The surface covered by this antibody Fv is made mostly of loops, with a short helical segment and a few strand residues, and mixes acidic side chains with hydrophobic ones. It belongs to an N-acetyltransferase from an unclassified Salinibacterium. All structures and binding effects described here are computed predictions, not experimental measurements.

Target sequence: MHDVNPLQHSTADVAATASIAATARIWHYAQVRENAVIGENCVIGRGAYVGTGVDVGDNCKIQNYALVYEPATLGRGVFIGPAVVLTNDHFPRAINADGSVKSADDWMPVGVDIREGASIGANSTCIAPLVIGRWALVGAGSVVVKDVPDFALVVGSPARRIGWVGTAGHPLTQTSPGHWECPVTGARYQETATDLLIEVQDS

Starting design: VH: EVQLVESGGGLVQPGGSLRLSCAASGFTVSSYYMHWVRQAPGKGLEWVAKILAGYGLTYYADSVKGRFTISADTSKNTAYLQMNSLRAEDTAVYYCSRSDKDVSPRAIAYWGQGTLVTVSS VL: DIQMTQSPSSLSASVGDRVTITCRASQDGVSLIAWYQQKPGKAPKLLIYSATNLLSGVPSRFSGSRSGTDFTLTISSLQPEDFATYYCQQSYDIRGFTFGQGTKVEIK

Here is the predicted structure of the unmutated complex.
Amino acid sequence: MHDVNPLQHSTADVAATASIAATARIWHYAQVRENAVIGENCVIGRGAYVGTGVDVGDNCKIQNYALVYEPATLGRGVFIGPAVVLTNDHFPRAINADGSVKSADDWMPVGVDIREGASIGANSTCIAPLVIGRWALVGAGSVVVKDVPDFALVVGSPARRIGWVGTAGHPLTQTSPGHWECPVTGARYQETATDLLIEVQDS
Amino acid sequence: EVQLVESGGGLVQPGGSLRLSCAASGFTVSSYYMHWVRQAPGKGLEWVAKILAGYGLTYYADSVKGRFTISADTSKNTAYLQMNSLRAEDTAVYYCSRSDKDVSPRAIAYWGQGTLVTVSS
Amino acid sequence: DIQMTQSPSSLSASVGDRVTITCRASQDGVSLIAWYQQKPGKAPKLLIYSATNLLSGVPSRFSGSRSGTDFTLTISSLQPEDFATYYCQQSYDIRGFTFGQGTKVEIK
Repeated sequence: MHDVNPLQHSTADVAATASIAATARIWHYAQVRENAVIGENCVIGRGAYVGTGVDVGDNCKIQNYALVYEPATLGRGVFIGPAVVLTNDHFPRAINADGSVKSADDWMPVGVDIREGASIGANSTCIAPLVIGRWALVGAGSVVVKDVPDFALVVGSPARRIGWVGTAGHPLTQTSPGHWECPVTGARYQETATDLLIEVQDS
Repeated sequence: EVQLVESGGGLVQPGGSLRLSCAASGFTVSSYYMHWVRQAPGKGLEWVAKILAGYGLTYYADSVKGRFTISADTSKNTAYLQMNSLRAEDTAVYYCSRSDKDVSPRAIAYWGQGTLVTVSS
Repeated sequence: DIQMTQSPSSLSASVGDRVTITCRASQDGVSLIAWYQQKPGKAPKLLIYSATNLLSGVPSRFSGSRSGTDFTLTISSLQPEDFATYYCQQSYDIRGFTFGQGTKVEIK
């Protein structure tokens, strides 16, 4: 029997072998599976699922009813919107071709890796295997089937890049060919190759 | 019992080719990430390539991309590393290895004994 | 690419000493690290996965921790069998793996 944790709601199902930082908050009916790792200051929303051995970095928000299937990883400061699905079975079937029931030995989970600062909009599906780049923004209701570059703004089904976003989450405005600026913070960004954007550090 | 046995190492001239084999037992090769990791004499570990053959997924280090090909033959339960256009800096002990579902697919839990590849004129 | 820098590259210690090895990632957001021990002429042996999880059968004197992009392997009381080279490995990126350059722990 566990000690009562005031940050873990009594209806949450948290496996004894999960490693949960003391500052993490886990809401009603959330499930955190065996050996999952939840970093500092995370919020795990109502009814969210965090799969076996999933690693959640510090300062993440996993919103209500999101499904984070193993072996996904979330970098620090990741936002997973409500009802988001990160898939893990690239060739899903209930049975093998010979008619036998598919067992754990018949497949290997593959995961969605979400880098630092990225945000996944509500009701999006991310199809593993997949990398979502740092500070990328996936618009609500998207189906993501290809890797998303750092700072990319992608939307749609299938998702396509329609622009760039900065670390503040605002769409960037182009100031010259290959150069972009956040209209809110003034932060500057530069294209260094096709689909590669970096933040420019002022000195 | 999981076992990995490498073979196919040897002496080869620059520009030559070699194929390494990794005979696996105790598990089905296509169901796990299989890796090749190398270590030059007196140097550290360098990851080379990995394969998840059941999904057709392969990945390579930049240092070998375009020259090396990782593959697997499920009927022989064997992984391979085809090394072409070999260079002196490819000289190393090559380890076959496997990730583990029960530990983490992101760590390398099982290692073979290694096979030495020497690229020299 | 993400690079892993280990510190120190070597150290000398006595049996019973507390030993700390640090591994730093070149980019923020690297969250998963594995630690390996390698003795001369042998294949590496996994000690710790996912930064903090001790592999079954590894002595409890080994521990791992994370603070931001800094990852630490600690041996609380060094034993004669612990003189070896230690590697960290970043495992976050499904496209590849990166090892640190290694830390040799030698007897003083």

Numbering is sequential along each chain. Binder residues are labelled VH or VL, and unlabelled residues are the target's. The starting design, which has no reliably modelled placement on the target, is the initial running best.

The first candidate carries VL N53S in CDR-L2, and the binder ends up with about the same predicted binding. Neither asparagine nor the smaller serine yields a well-defined complex, so there are no contacts to compare. The replacement is not kept.

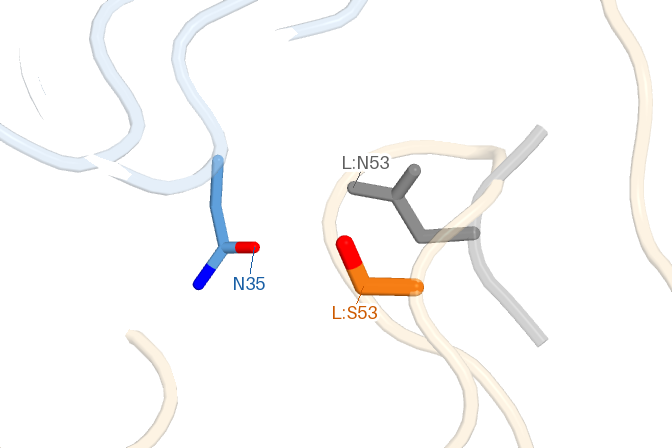
VL N53S near target N35, with the old side chain gray, the new one orange and the target blue. In every panel, a dashed line is a polar contact in that particular model; some don't hold up in repeat predictions, and the text doesn't count them.

The predicted effect of VH L52Y, in CDR-H2, is weaker binding. The placement is uncertain with both leucine and the bulkier tyrosine, leaving the decline unexplained. The starting design remains the running best.

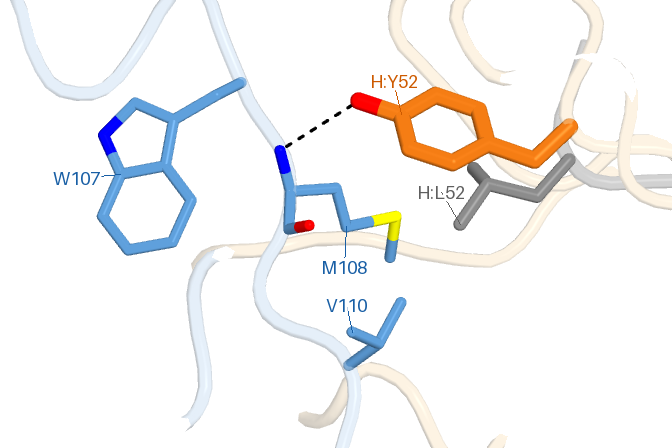
VH L52Y with target W107, M108 and V110.

The VH S31K variant, modelled in complex with the target, is seemingly a stronger binder. The complex now has a defined arrangement, in which this CDR-H1 lysine forms a salt bridge with D106. Its reach and positive charge, both absent in serine, plausibly help locate the Fv on the acidic helical segment. This candidate becomes the running best.

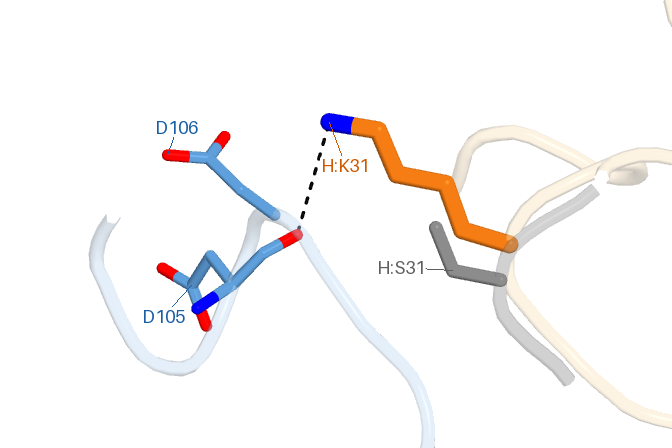
VH S31K with target D105 and D106.

As for VH L52F, predicted binding ends up far worse. Leucine rests against M108, whereas with phenylalanine the Fv has no dependable placement. A rigid ring may fit poorly where a branched aliphatic chain meets the methionine. Leucine stays.

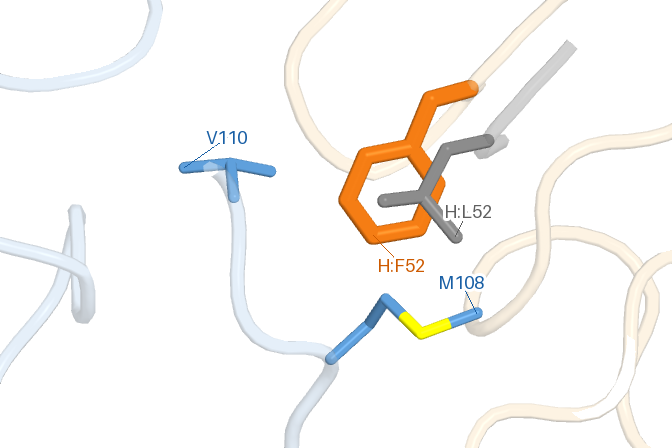
VH L52F with target M108 and V110.

The expected effect of VH R106S, in CDR-H3, is that binding gets much weaker. Arginine donates a hydrogen bond to the backbone of P71 and forms a salt bridge with D113. Serine, short and uncharged, probably cannot stand in for either, and the complex becomes ill-defined. Arginine is retained.

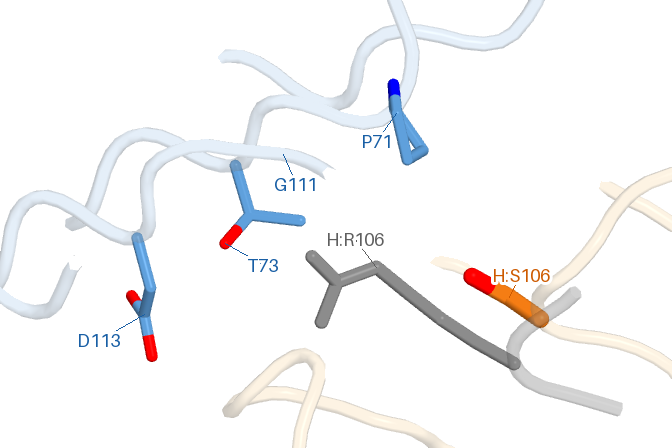
VH R106S with target P71, T73, G111 and D113.

Modelled with the target, the VH L52D variant appears to bind far more weakly and is discarded. Leucine's contact with M108 gives way to an uncertain arrangement, perhaps because a carboxylate is costly to bury against a nonpolar side chain.

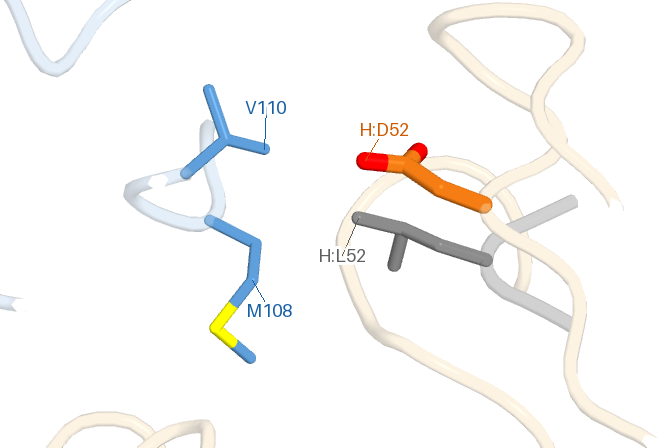
VH L52D with target M108 and V110.

With VH K101W in CDR-H3, the binder is predicted to end up binding far worse. Lysine lies against M108 and hydrogen-bonds to the backbone of W107, roles suited to a flexible hydrocarbon stem with an amine tip. The bulky indole presumably cannot reproduce that geometry, and no reliable complex emerges. Lysine stays.

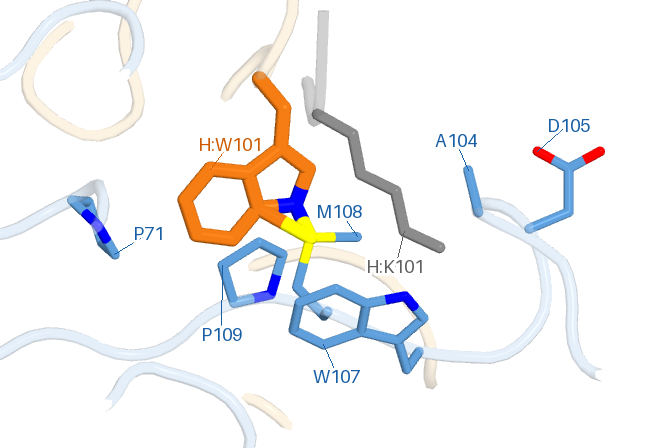
VH K101W with target P71, A104, D105, W107, M108 and P109.

The computed effect of VL S50H, in CDR-L2, is that binding gets neither stronger nor weaker. Serine has no consistent target partner, and histidine only grazes G53. Elsewhere, VL D28 loses its packing and salt bridge with R76, and VL S31 its packing on D55, at little apparent net cost. The running best is unchanged.

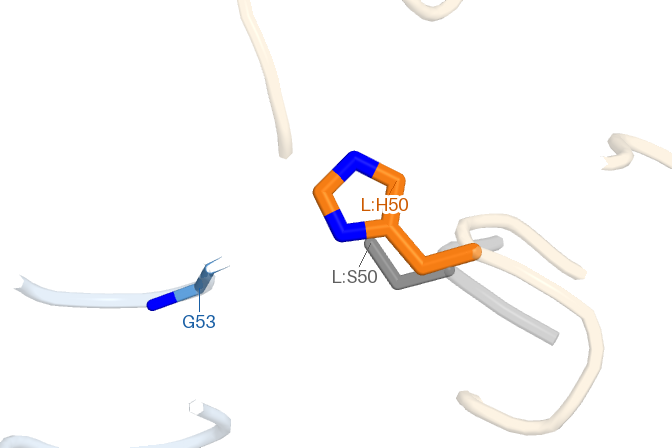
VL S50H with target G53.

The VH L57I variant seems a weaker binder when modelled and is set aside. Both isomers pack against P129 from CDR-H2, so the contacts do not explain the loss, although branching closer to the backbone may alter the fit.

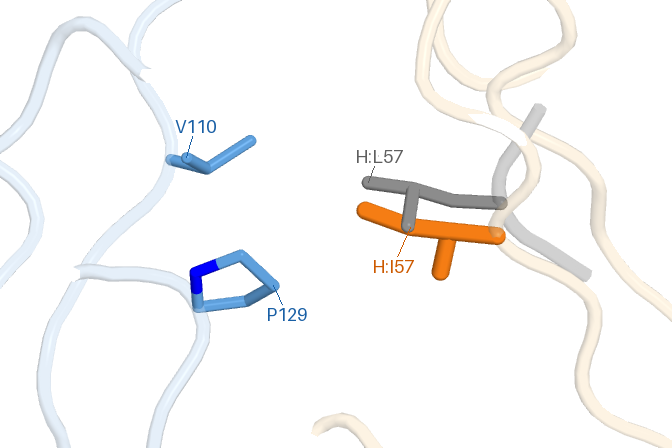
VH L57I with target V110 and P129.

As for VL L32D in CDR-L1, modelled binding ends up far worse. The leucine packs against D55 and makes a backbone hydrogen bond with it, while aspartate leaves the Fv without a settled position. Repulsion between neighbouring carboxylates is a plausible cause. Leucine is kept.

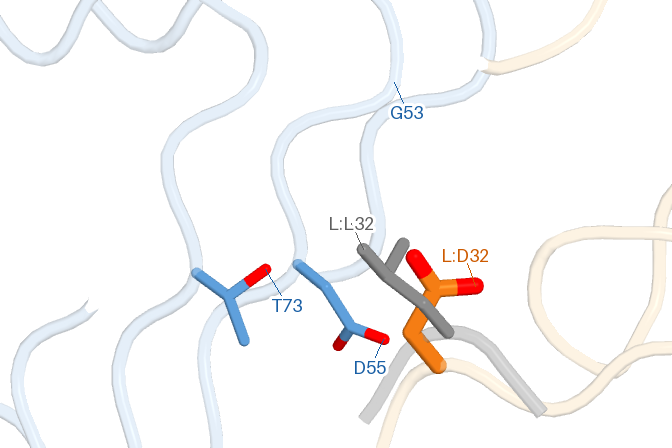
VL L32D with target G53, D55 and T73.

The predicted effect of VL S31R, also in CDR-L1, is that binding gets stronger. Serine simply packs against D55; arginine keeps that contact, extends to G57 and adds a salt bridge with D55. A long cationic side chain appears to complement this acidic loop. Across the interface, VH K31 also gains packing against D106. The running best is now VH S31K + VL S31R.

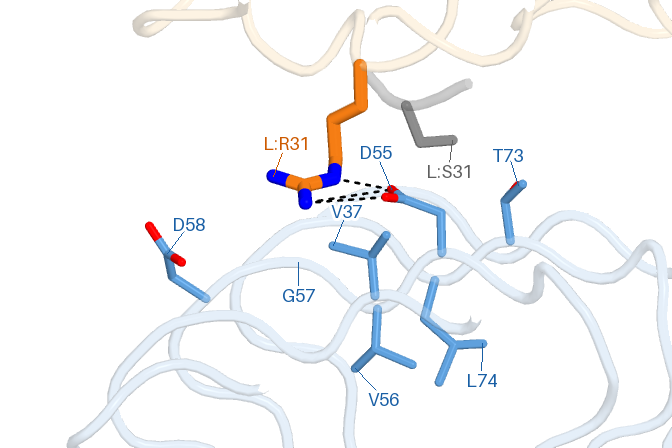
VL S31R with target V37, D55, V56, G57, D58, T73 and L74.

In the modelled complex, the VH G54E variant is seemingly a stronger binder. The CDR-H2 glycine only brushes F91, and glutamate makes similarly marginal contact with F91 and D106. Meanwhile, VH K31 trades its salt bridge with D106 for a hydrogen bond to that residue's backbone. The benefit may be indirect, as these contacts do not clearly account for it. The replacement joins the running best.

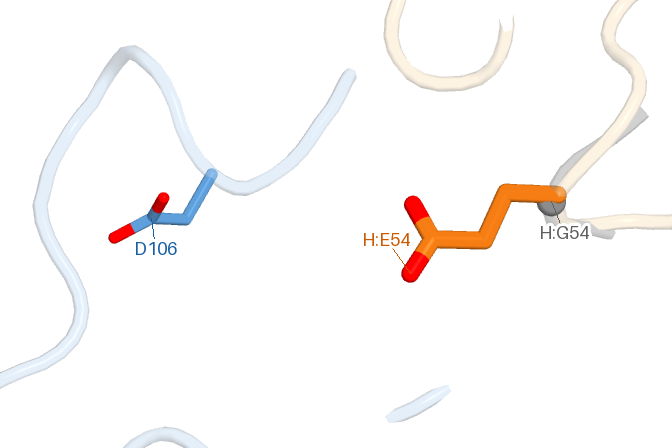
VH G54E with target D106.

With VH L52S, computed binding ends up far worse. Serine scarcely reaches M108, on which leucine packs. VH Y32 also loses its packing on M108, and VH K101 its hydrogen bond to the D105 backbone. New packing of VH Y55 against M108 and P129, and a hydrogen bond from VL R31 to the V56 backbone, apparently fail to compensate. Leucine, which may support the surrounding contacts, stays.

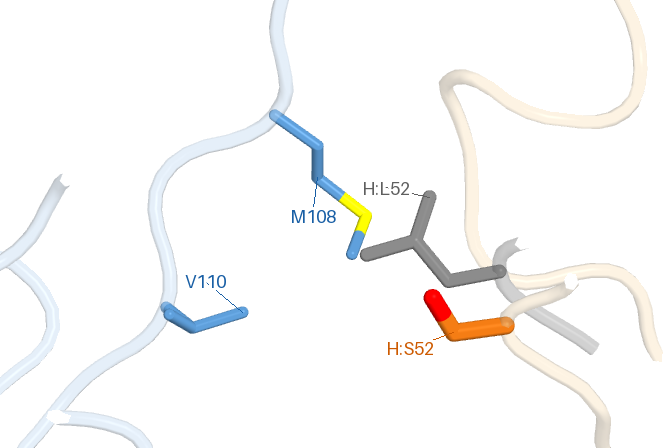
VH L52S with target M108 and V110.

VL I33V, in CDR-L1, is expected to make binding neither stronger nor weaker. Neither side chain engages the target consistently, which may be why trimming one carbon matters little. The candidate is not carried forward.

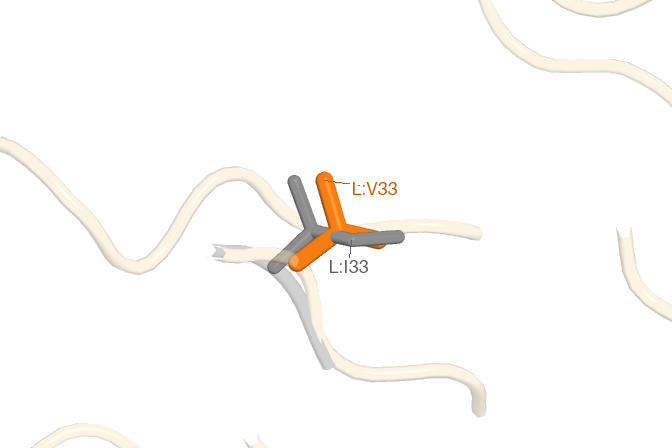
VL I33V, with no target residue close enough to be drawn.

The VH L57V variant, once modelled, appears to be a weaker binder. Leucine's packing on P129 dwindles to a glancing contact, although VH Y55 gains a hydrogen bond to the H90 backbone. Together with the isoleucine result, this suggests that β-branched side chains suit the position less well. Leucine remains.

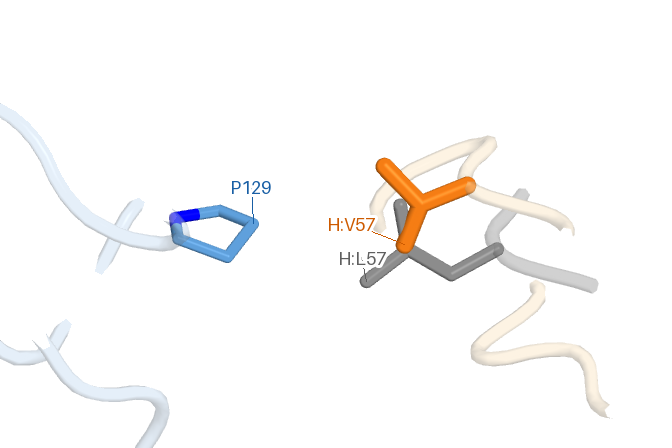
VH L57V with target P129.

As for VH Y33W in CDR-H1, the binder is predicted to bind about as well as before. Either aromatic ring lies against M108, so the larger one seems to add little. VL I94 gains packing on D113, while VH K101 loses packing on W107. The running best keeps tyrosine.

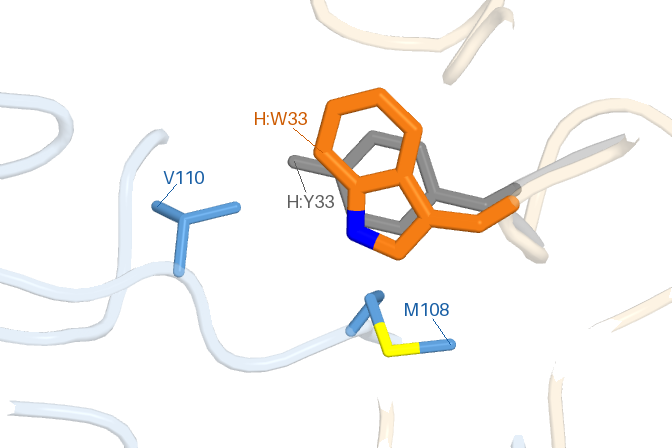
VH Y33W with target M108 and V110.

The computed effect of VH L52Y, this time on the current running best, is that binding gets much weaker. Tyrosine packs against M108 as leucine does and even adds a hydrogen bond to its backbone, so the contacts alone do not explain the drop. As with phenylalanine, the ring may be awkward to accommodate. The replacement is dropped.

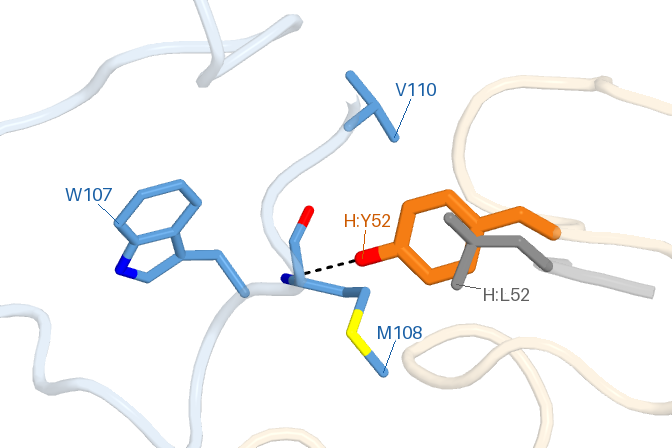
VH L52Y with target W107, M108 and V110.

The best design overall is VH S31K + VH G54E + VL S31R. It is predicted to bind far better than the starting design, and its interface is modelled with moderate confidence.

Final design: VH: EVQLVESGGGLVQPGGSLRLSCAASGFTVSKYYMHWVRQAPGKGLEWVAKILAEYGLTYYADSVKGRFTISADTSKNTAYLQMNSLRAEDTAVYYCSRSDKDVSPRAIAYWGQGTLVTVSS VL: DIQMTQSPSSLSASVGDRVTITCRASQDGVRLIAWYQQKPGKAPKLLIYSATNLLSGVPSRFSGSRSGTDFTLTISSLQPEDFATYYCQQSYDIRGFTFGQGTKVEIK

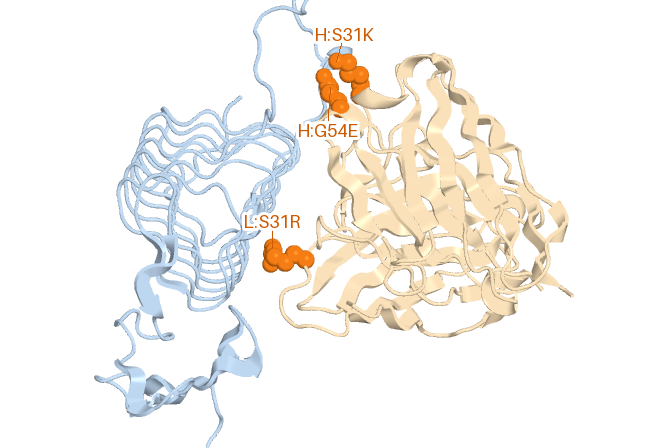
The whole final complex, with the target pale blue, the binder pale orange and the side chains that differ from the start as orange spheres.

On this target, the predictions favor a close hydrophobic fit around M108, flanked by long, positively charged side chains. VH Y32, VH Y33 and VH L52 pack on the methionine, while VH Y55 hydrogen-bonds to its backbone and covers H90, F91 and V110. Leucine is preferred to every alternative tried at VH 52 and, against P129, at VH 57. VH 33 accepts tyrosine or tryptophan, and glutamate is favored over glycine at VH 54 for unclear reasons.

Among the basic residues, VL R31 and the framework residue VL R66 pair with D55, and VL R95 with D147. In the final model, VH K31, VH K101 and VH R106 instead hydrogen-bond to the target backbone, the lysines along A104 to W107 and the arginine at P71, so reach and hydrogen-bond donation probably matter alongside charge. The predictions disfavor aromatic, acidic or small polar residues at VH 52, β-branching at VH 57, tryptophan at VH 101, serine at VH 106, and a negative charge at VL 32 facing D55.